# Substitutions in a nanobody designed against a Pedobacter carboxypeptidase family protein

Target, a carboxypeptidase family protein from Pedobacter (possibly a single domain): MKKLSIQFLAAVGLMAGLFAFQSAKDGAIQGTVVPAEGASVVMAISGRDTVRAEINTGAFMLSKVKPGTYTVWFKGIAPYKDTSVEAVAVVEGSTTDVGAVKLLQ

Starting nanobody, numbered sequentially along the chain: QVQLVESGGGLVQAGDSLRLSCAASGRDLDDYVMGWFRQAPGKERERVASILWFMDKTDYADSVKGRFTISRDNAKRTLYLQMNTLKPEDTAVYYCAAQDGNDWAYWGQGTQVTVSS

Folding the sequences together gives this model.
């Protein structure tokens, strides 16, 4: 039981640390691409609001995303085409997971 | 690691045109949001124009709409600001910038534009 209490405190600390990266008014978008090497950059776009990240090993995180509705663009690496996910909703304090995005040829 | 270097600033008269250039090194610009900012003495830095490089989507401050045009040349890795019908209130240091993440993360050193009346 003592080890469980230590692990619980460490887990709470990790959760608090993770939330410290999100501002009070911002959200985030995460996901993966399939195949993992098929896209190099992801960008969330809503009018003038944009957030860019590089994709490494097929996973991505877009942080500090203002609440709103976004198109999420993926820059394909040949032979894969650019791809988008439409109507991605971002709300305060939440991470929206777009899941595994299948890249097309 | 994107490095940006502005050029093309100078002293001109009201009504003149001037074209600023921003040379990029390190990476291609085609998956960045790029912008021109300016800062007049005693004022806050303001965005003048921006372009979402791969989508050819541009945005302008109201004060420069119809007079300024942002453009790019991917082969030369260069961003441009064509400034027409210049006014004394356009006098400022002009900066090229690139967005990474949610921040304007890369900045040039600036180029001075002075418009005499």
């Amino acid at each position: 039981m003592k080890k469980l209490s230590i692990q619980f405190l460490a887990a709470v600390g990790l959760m608090a640390g993770l939330f410290a990266f999100q501002s009070a008014k911002d959200g985030a978008i995460q996901g993966t691409v399939v195949p993992a090497e098929g896209a190099s950059v992801v960008m969330a776009i809503s009018g003038r609001d944009t957030v860019r990240a590089e994709i490494n090993t097929g996973a991505f995180m877009l942080s500090k995303v203002k609440p709103g509705t976004y198109t999420v663009w993926f820059k394909g690496i040949a032979p894969y085409k650019d791809t988008s996910v439409e109507a991605v909703a971002v709300v305060e304090g939440s991470t929206t997971d777009v899941g595994a995005v299948k890249l097309l040829q | 690691q994107v490095q940006l270097v502005e050029s093309g600033g100078g002293l001109v008269q009201a009504g003149d045109s001037l074209r600023l250039s921003c040379a990029a090194s390190g990476r291609d610009l085609d998956d960045y949001v790029m912008g021109w900012f300016r800062q007049a003495p005693g004022k806050e830095r303001e965005r003048v124009a921006s372009i979402l490089w791969f989508m050819d989507k541009t945005d302008y401050a109201d004060s420069v709409k119809g007079r300024f045009t942002i453009s790019r040349d991917n082969a030369k890795r260069t961003l441009y600001l064509q400034m027409n019908t210049l006014k004394p209130e356009d006098t400022a240091v002009y900066y090229c910038a690139a967005q990474d993440g949610n921040d304007w993360a890369y900045w040039g050193q600036g180029t001075q534009v002075t418009v005499s009346s």

All structures and binding outcomes described here were computed rather than measured.

1. The first design carried Q99A in CDR3, where Gln99 had hydrogen-bonded to the target's Thr50, including its backbone. The substitution was predicted to weaken binding greatly, and the starting design remained the running best. No reliable binding pose emerged. Alanine has no polar side chain, so the loop probably lost an anchor on this target strand.

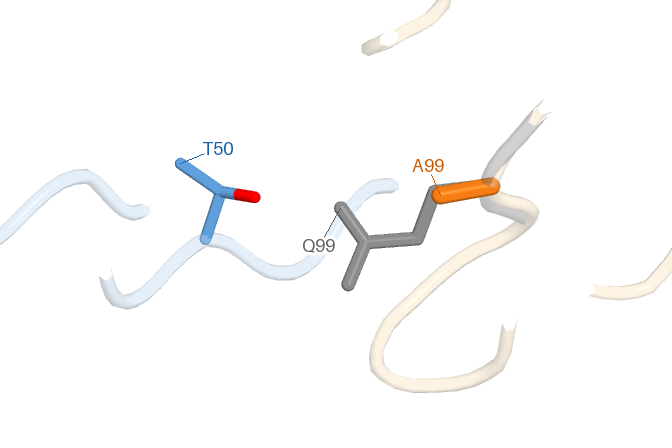
Q99A near the target's Thr50, with the variant laid onto the earlier design's pose (old side chain gray, new one orange, target residues blue). The close-ups each come from a single predicted structure, whose polar contacts are dashed; the discussion ignores those that don't recur across predictions.

2. G101D added a side chain to CDR3 at a glycine that had formed a backbone-to-backbone hydrogen bond with the target's Arg52. The result was a large predicted loss, and the variant could not be placed with confidence. An acid near an arginine might seem favorable, but this close backbone approach may depend on glycine's small size and flexibility.

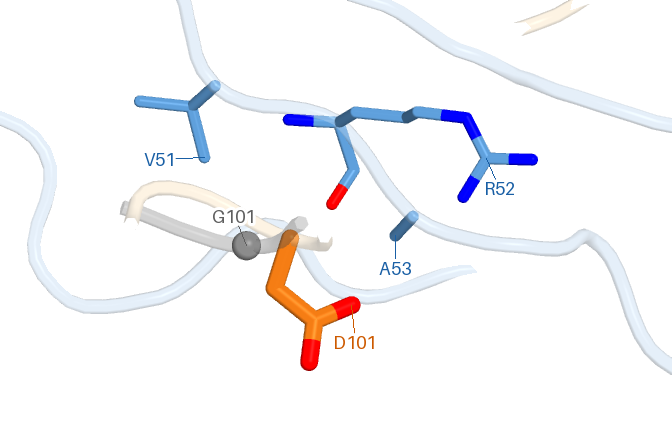
G101D beside the target's Val51, Arg52 and Ala53.

3. L52I altered a CDR2 leucine that had rested against the target's Met43 and Ile45. The modelled interface improved greatly, and this design became the running best. The new isoleucine touched the target's Ile45 and Thr50, while the binder's Phe54 shifted its contact from target Met43 to Ile45. Since the two residues are isomers, the gain probably came from shape, with branching nearer the backbone suiting this largely nonpolar patch.

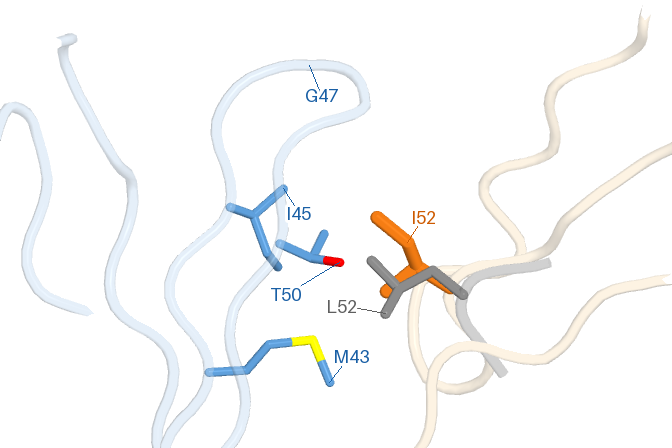
L52I among the target's Met43, Ile45, Gly47 and Thr50.

4. V33E+D103E was built on the L52I design. Val33 in CDR1 had touched the target's Met43 and Thr50, whereas Asp103 in CDR3 had made no lasting target contact. The pair was predicted to strengthen binding, and both substitutions were carried forward. Glu33 hydrogen-bonded to target Thr50, and the binder's Ile52 and Phe54 regained target Met43, although its Asp30 lost a salt bridge to target Lys75. Glu103 made no steady contact either. The new hydrogen bond is a plausible cause, but neither substitution was tested alone.

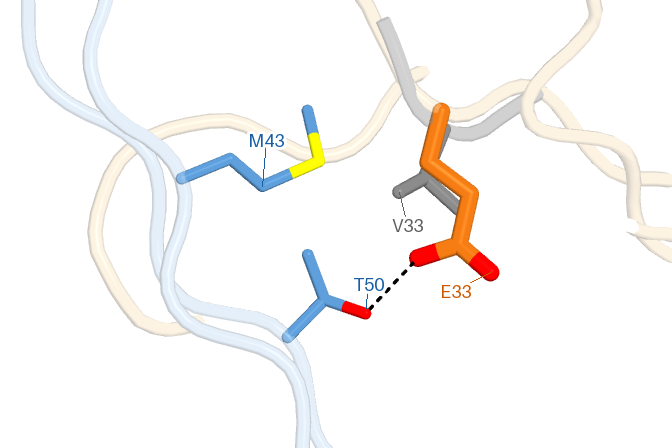
V33E beside the target's Met43 and Thr50.

5. I52F put an aromatic ring where the binder's Ile52 had lain against the target's Met43 and Ile45. A large predicted loss followed, and isoleucine was retained. The ring kept those contacts and reached target Thr50, but the binder's Arg27 lost its salt bridge to target Glu54, and Gln99 its hydrogen bond to the target Thr50 backbone. The extra bulk may have nudged the nanobody out of its fit.

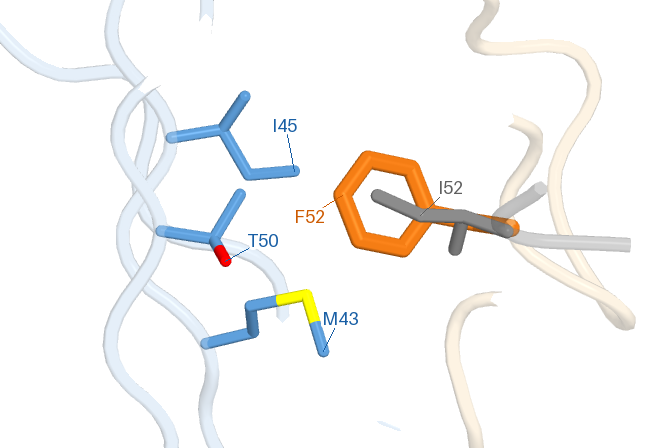
I52F with the target's Met43, Ile45 and Thr50.

6. In the next design, Y32N replaced the CDR1 tyrosine that had leaned on the target's Arg52. The modelled interface deteriorated sharply. Asn32 only grazed the arginine, and the binder's Asp31 lost its backbone hydrogen bond to that residue and its contact with target Val41. An aromatic ring offers arginine a broad, flat surface, which a short amide probably could not replace.

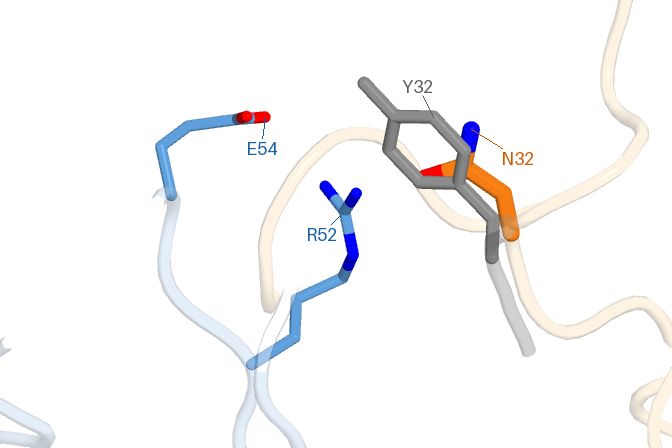
Y32N near the target's Arg52 and Glu54.

7. Asp59 in CDR2, which had lain against the target's Arg48 and formed a salt bridge with it, was shortened by D59A. Binding was predicted to weaken substantially, and no dependable pose was found. Alanine was presumably too small to engage this loop arginine, although the design could not separate the loss of charge from the loss of contact surface.

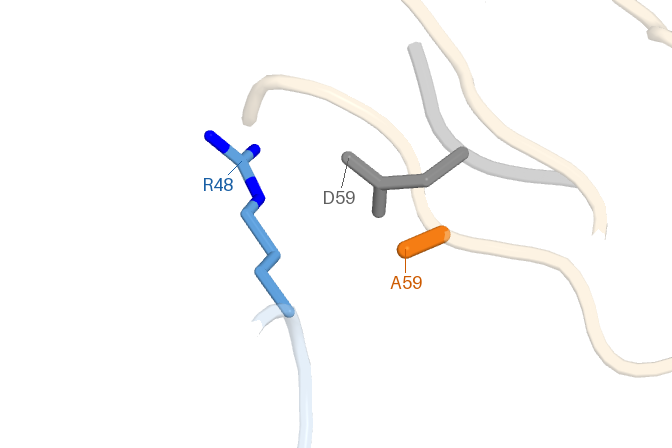
D59A beside the target's Arg48.

8. M55I changed a CDR2 methionine that had contacted the target's Ile45 and Trp73. This was a predicted gain, and the design took over as the running best. Ile55 touched only Trp73, while the neighboring binder residue Phe54 picked up the target's Lys75 and Asp82. The shorter, less flexible side chain may have helped seat that ring, so the benefit could have been indirect.

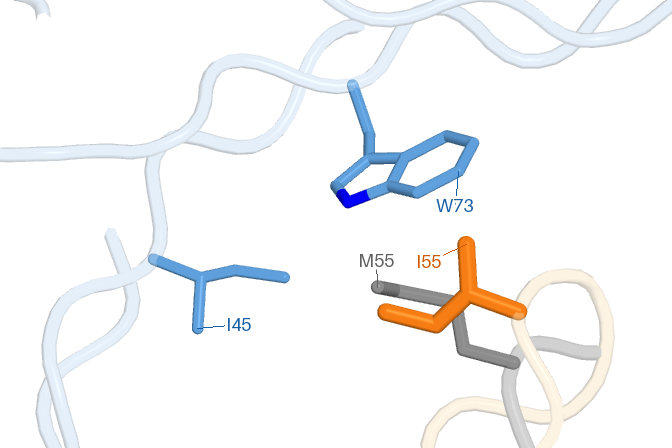
M55I with the target's Ile45 and Trp73.

9. F54P+D59Q altered two CDR2 positions. Phe54 had spanned the target's Met43, Trp73, Lys75 and Asp82, and Asp59 had been paired with target Arg48. The modelled interface deteriorated severely, leaving no trustworthy pose. Proline removed a broad ring and could have distorted the loop, while glutamine removed a charge. Their separate effects were not resolved.

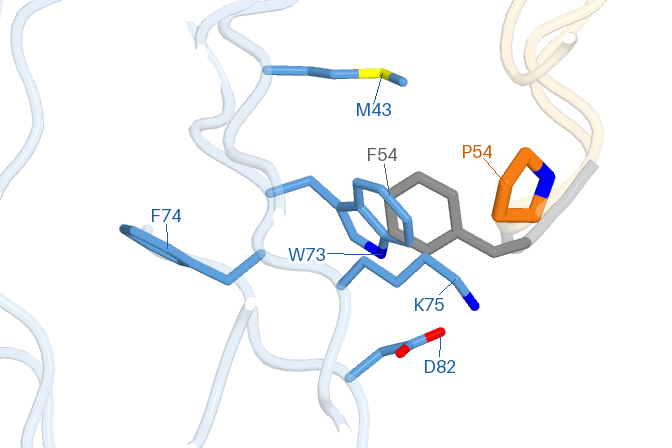
F54P with the target's Met43, Trp73, Phe74, Lys75 and Asp82.

10. Y32G+I55R replaced the binder's Tyr32, which had rested on target Arg52, and Ile55, which had rested on target Trp73. Together they were predicted to weaken binding greatly. Gly32 only brushed target Met43 and Arg52, whereas Arg55 still reached the tryptophan. The binder's Arg47 and Lys57 lost hydrogen bonds to the target backbone at Arg48 and Gly47, respectively. Removing the ring may have sufficed, given Y32N, but Arg55 could also have contributed.

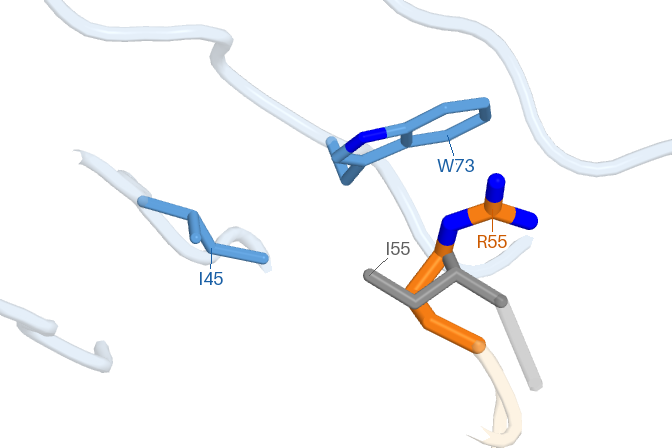
I55R near the target's Ile45 and Trp73.

11. Q99N shortened by one methylene the CDR3 glutamine that had touched the target's Thr50 and hydrogen-bonded to its backbone. The predicted loss was large. Asn99 made only glancing contact with target Thr50 and Arg52. The binder's Asp100 lost its salt bridge to target Arg52, and Asn102 lost contact with target Val51 and Lys64. Taken with Q99A, this suggested that the position needed glutamine's reach as well as its polarity.

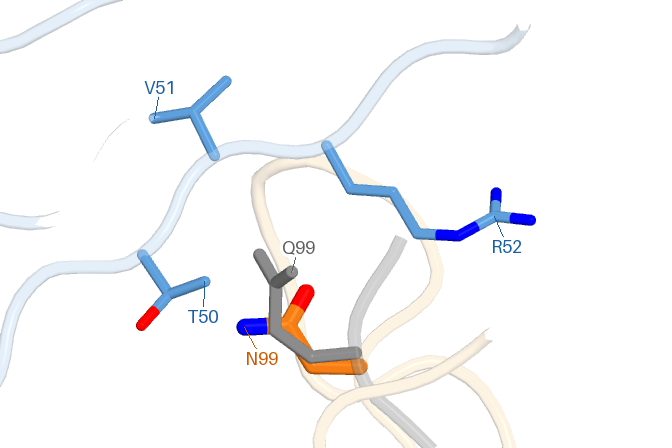
Q99N beside the target's Thr50, Val51 and Arg52.

12. F54W enlarged the CDR2 ring lying against the target's Met43, Trp73, Lys75 and Asp82. Predicted binding was essentially unchanged, and the running best kept phenylalanine. The tryptophan preserved those contacts and added target Phe74. The site apparently had room for a larger aromatic group but offered little reward for it.

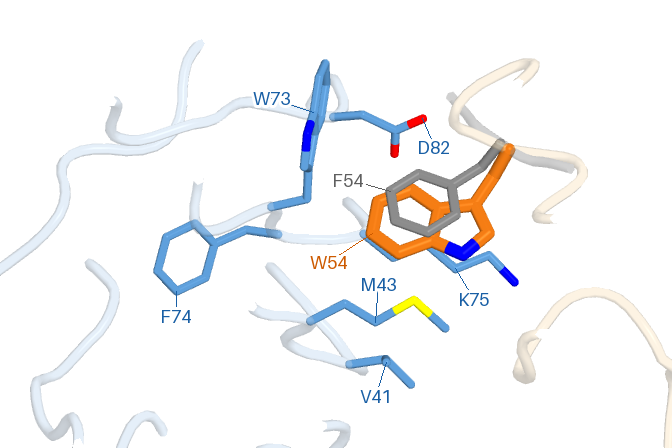
F54W among the target's Val41, Met43, Trp73, Phe74, Lys75 and Asp82.

13. Y32K exchanged the binder's tyrosine against target Arg52 for a basic residue. The modelled interface deteriorated markedly. Lys32 sat close to the arginine's positive charge, the binder's Phe54 lost target Met43, and Gln99 lost its hydrogen bond to the target Thr50 backbone. Repulsion probably compounded the loss of the ring.

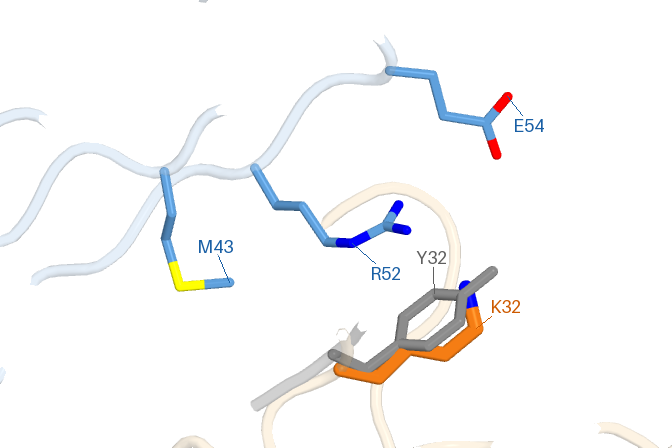
Y32K near the target's Met43, Arg52 and Glu54.

14. With D59Y, a tyrosine took the place of the CDR2 aspartate that had formed a salt bridge with target Arg48. Neither a clear gain nor a clear loss was predicted, so Asp59 stayed. Tyr59 lay against the arginine without an ionic bond. In light of D59A, what seemed to matter was engaging Arg48, whether through an opposite charge or an aromatic surface.

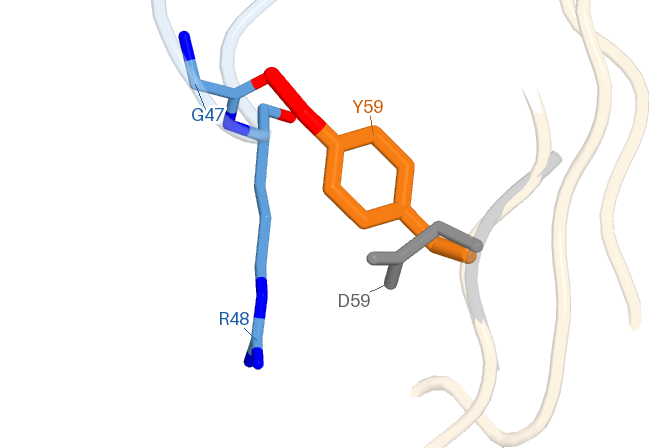
D59Y beside the target's Gly47 and Arg48.

15. D31G removed the side chain of a CDR1 aspartate that had touched target Val41, formed a salt bridge with target Lys75 and made a backbone hydrogen bond to target Arg52. The modelled interface held about level, and the running best was unchanged. Gly31 kept only the backbone bond, while the binder's Tyr60 gained one to target Arg48. The aspartate side chain apparently contributed little, or its loss was offset.

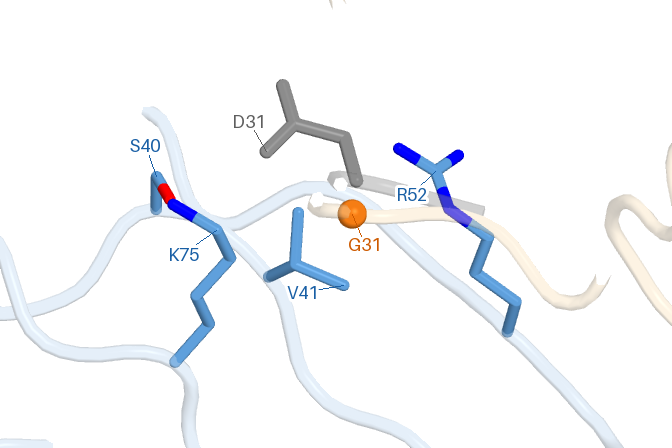
D31G with the target's Ser40, Val41, Arg52 and Lys75.

16. Y32W placed a larger aromatic residue where the binder's tyrosine had met target Arg52. It was predicted to weaken binding, though less severely than Y32N or Y32K. Trp32 still lay against the arginine, and the contacts did not explain the loss. The ring may have preserved part of the interaction while fitting less well.

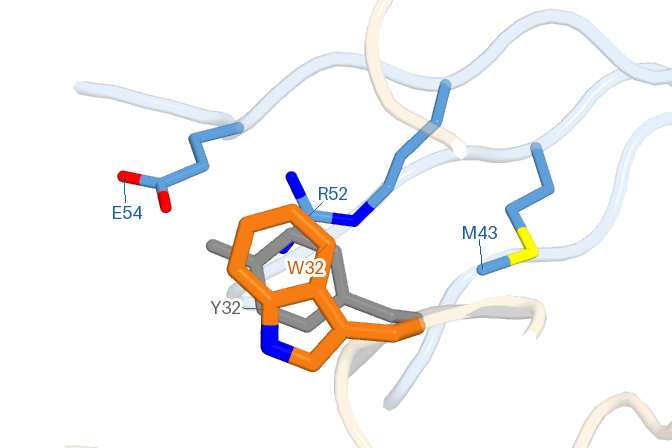
Y32W near the target's Met43, Arg52 and Glu54.

17. Y32L+N102E changed the CDR1 tyrosine on target Arg52 and the CDR3 asparagine that had touched target Val51 and Lys64. The combination brought a large predicted loss. Leu32 remained against the arginine, while Glu102 formed a salt bridge with Lys64 but lost Val51. The binder's Phe54 also lost target Met43. The missing tyrosine was a likely cause, given the other designs at that position, but the effect of Glu102 alone remained unknown.

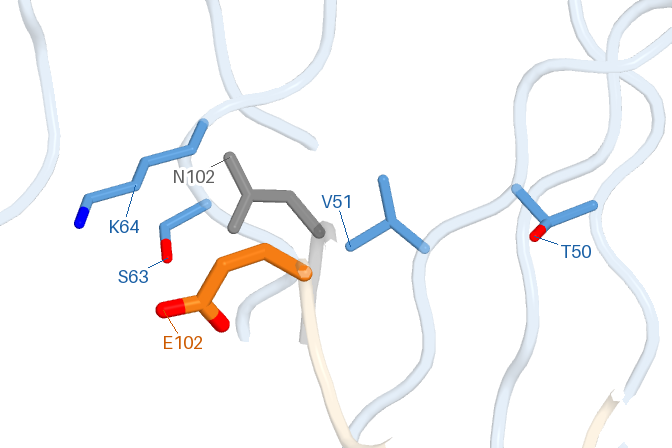
N102E with the target's Thr50, Val51, Ser63 and Lys64.

The best design overall was design 8, carrying V33E+L52I+M55I+D103E. It had a confidently modelled interface and was predicted to bind far more strongly than the starting nanobody.

Final sequence: QVQLVESGGGLVQAGDSLRLSCAASGRDLDDYEMGWFRQAPGKERERVASIIWFIDKTDYADSVKGRFTISRDNAKRTLYLQMNTLKPEDTAVYYCAAQDGNEWAYWGQGTQVTVSS

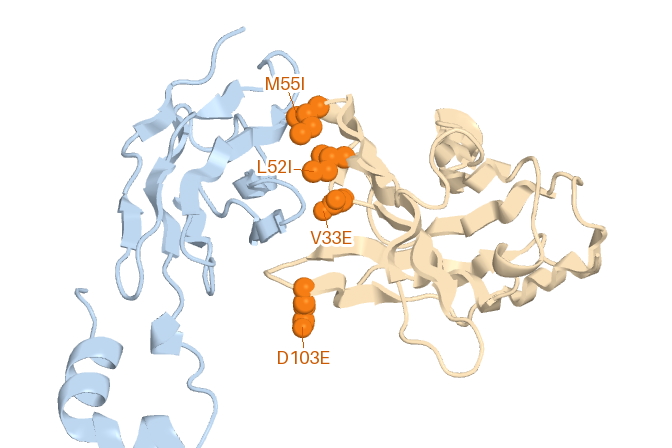
The whole final complex, with the target pale blue, the binder pale orange and the side chains that differ from the start shown as orange spheres.

The predictions favored a binder that followed the target strand from Thr50 to Arg52 closely. This called for glutamine at binder position 99 to reach the Thr50 backbone, glycine at 101 for backbone pairing with Arg52, and tyrosine at 32 against that arginine's side chain. The binder's Asp100 supplied a salt bridge to the same arginine. Its Glu33 hydrogen-bonded to target Thr50, although that gain was seen only together with D103E.

On the nonpolar patch formed by the target's Met43, Ile45 and Trp73, the predictions favored isoleucine at binder positions 52 and 55, with phenylalanine or tryptophan at 54. The target's Arg48 was served about equally by aspartate or tyrosine at binder position 59, and the side chain at binder position 31 appeared dispensable.

The changes to avoid in the binder were shortening Gln99, placing aspartate at 101, crowding position 52 with a ring, trimming position 59 to alanine and replacing Tyr32, particularly with a small or basic residue. An added contact or salt bridge did not by itself ensure a predicted gain, and the favored design came from modest changes that left these anchors in place.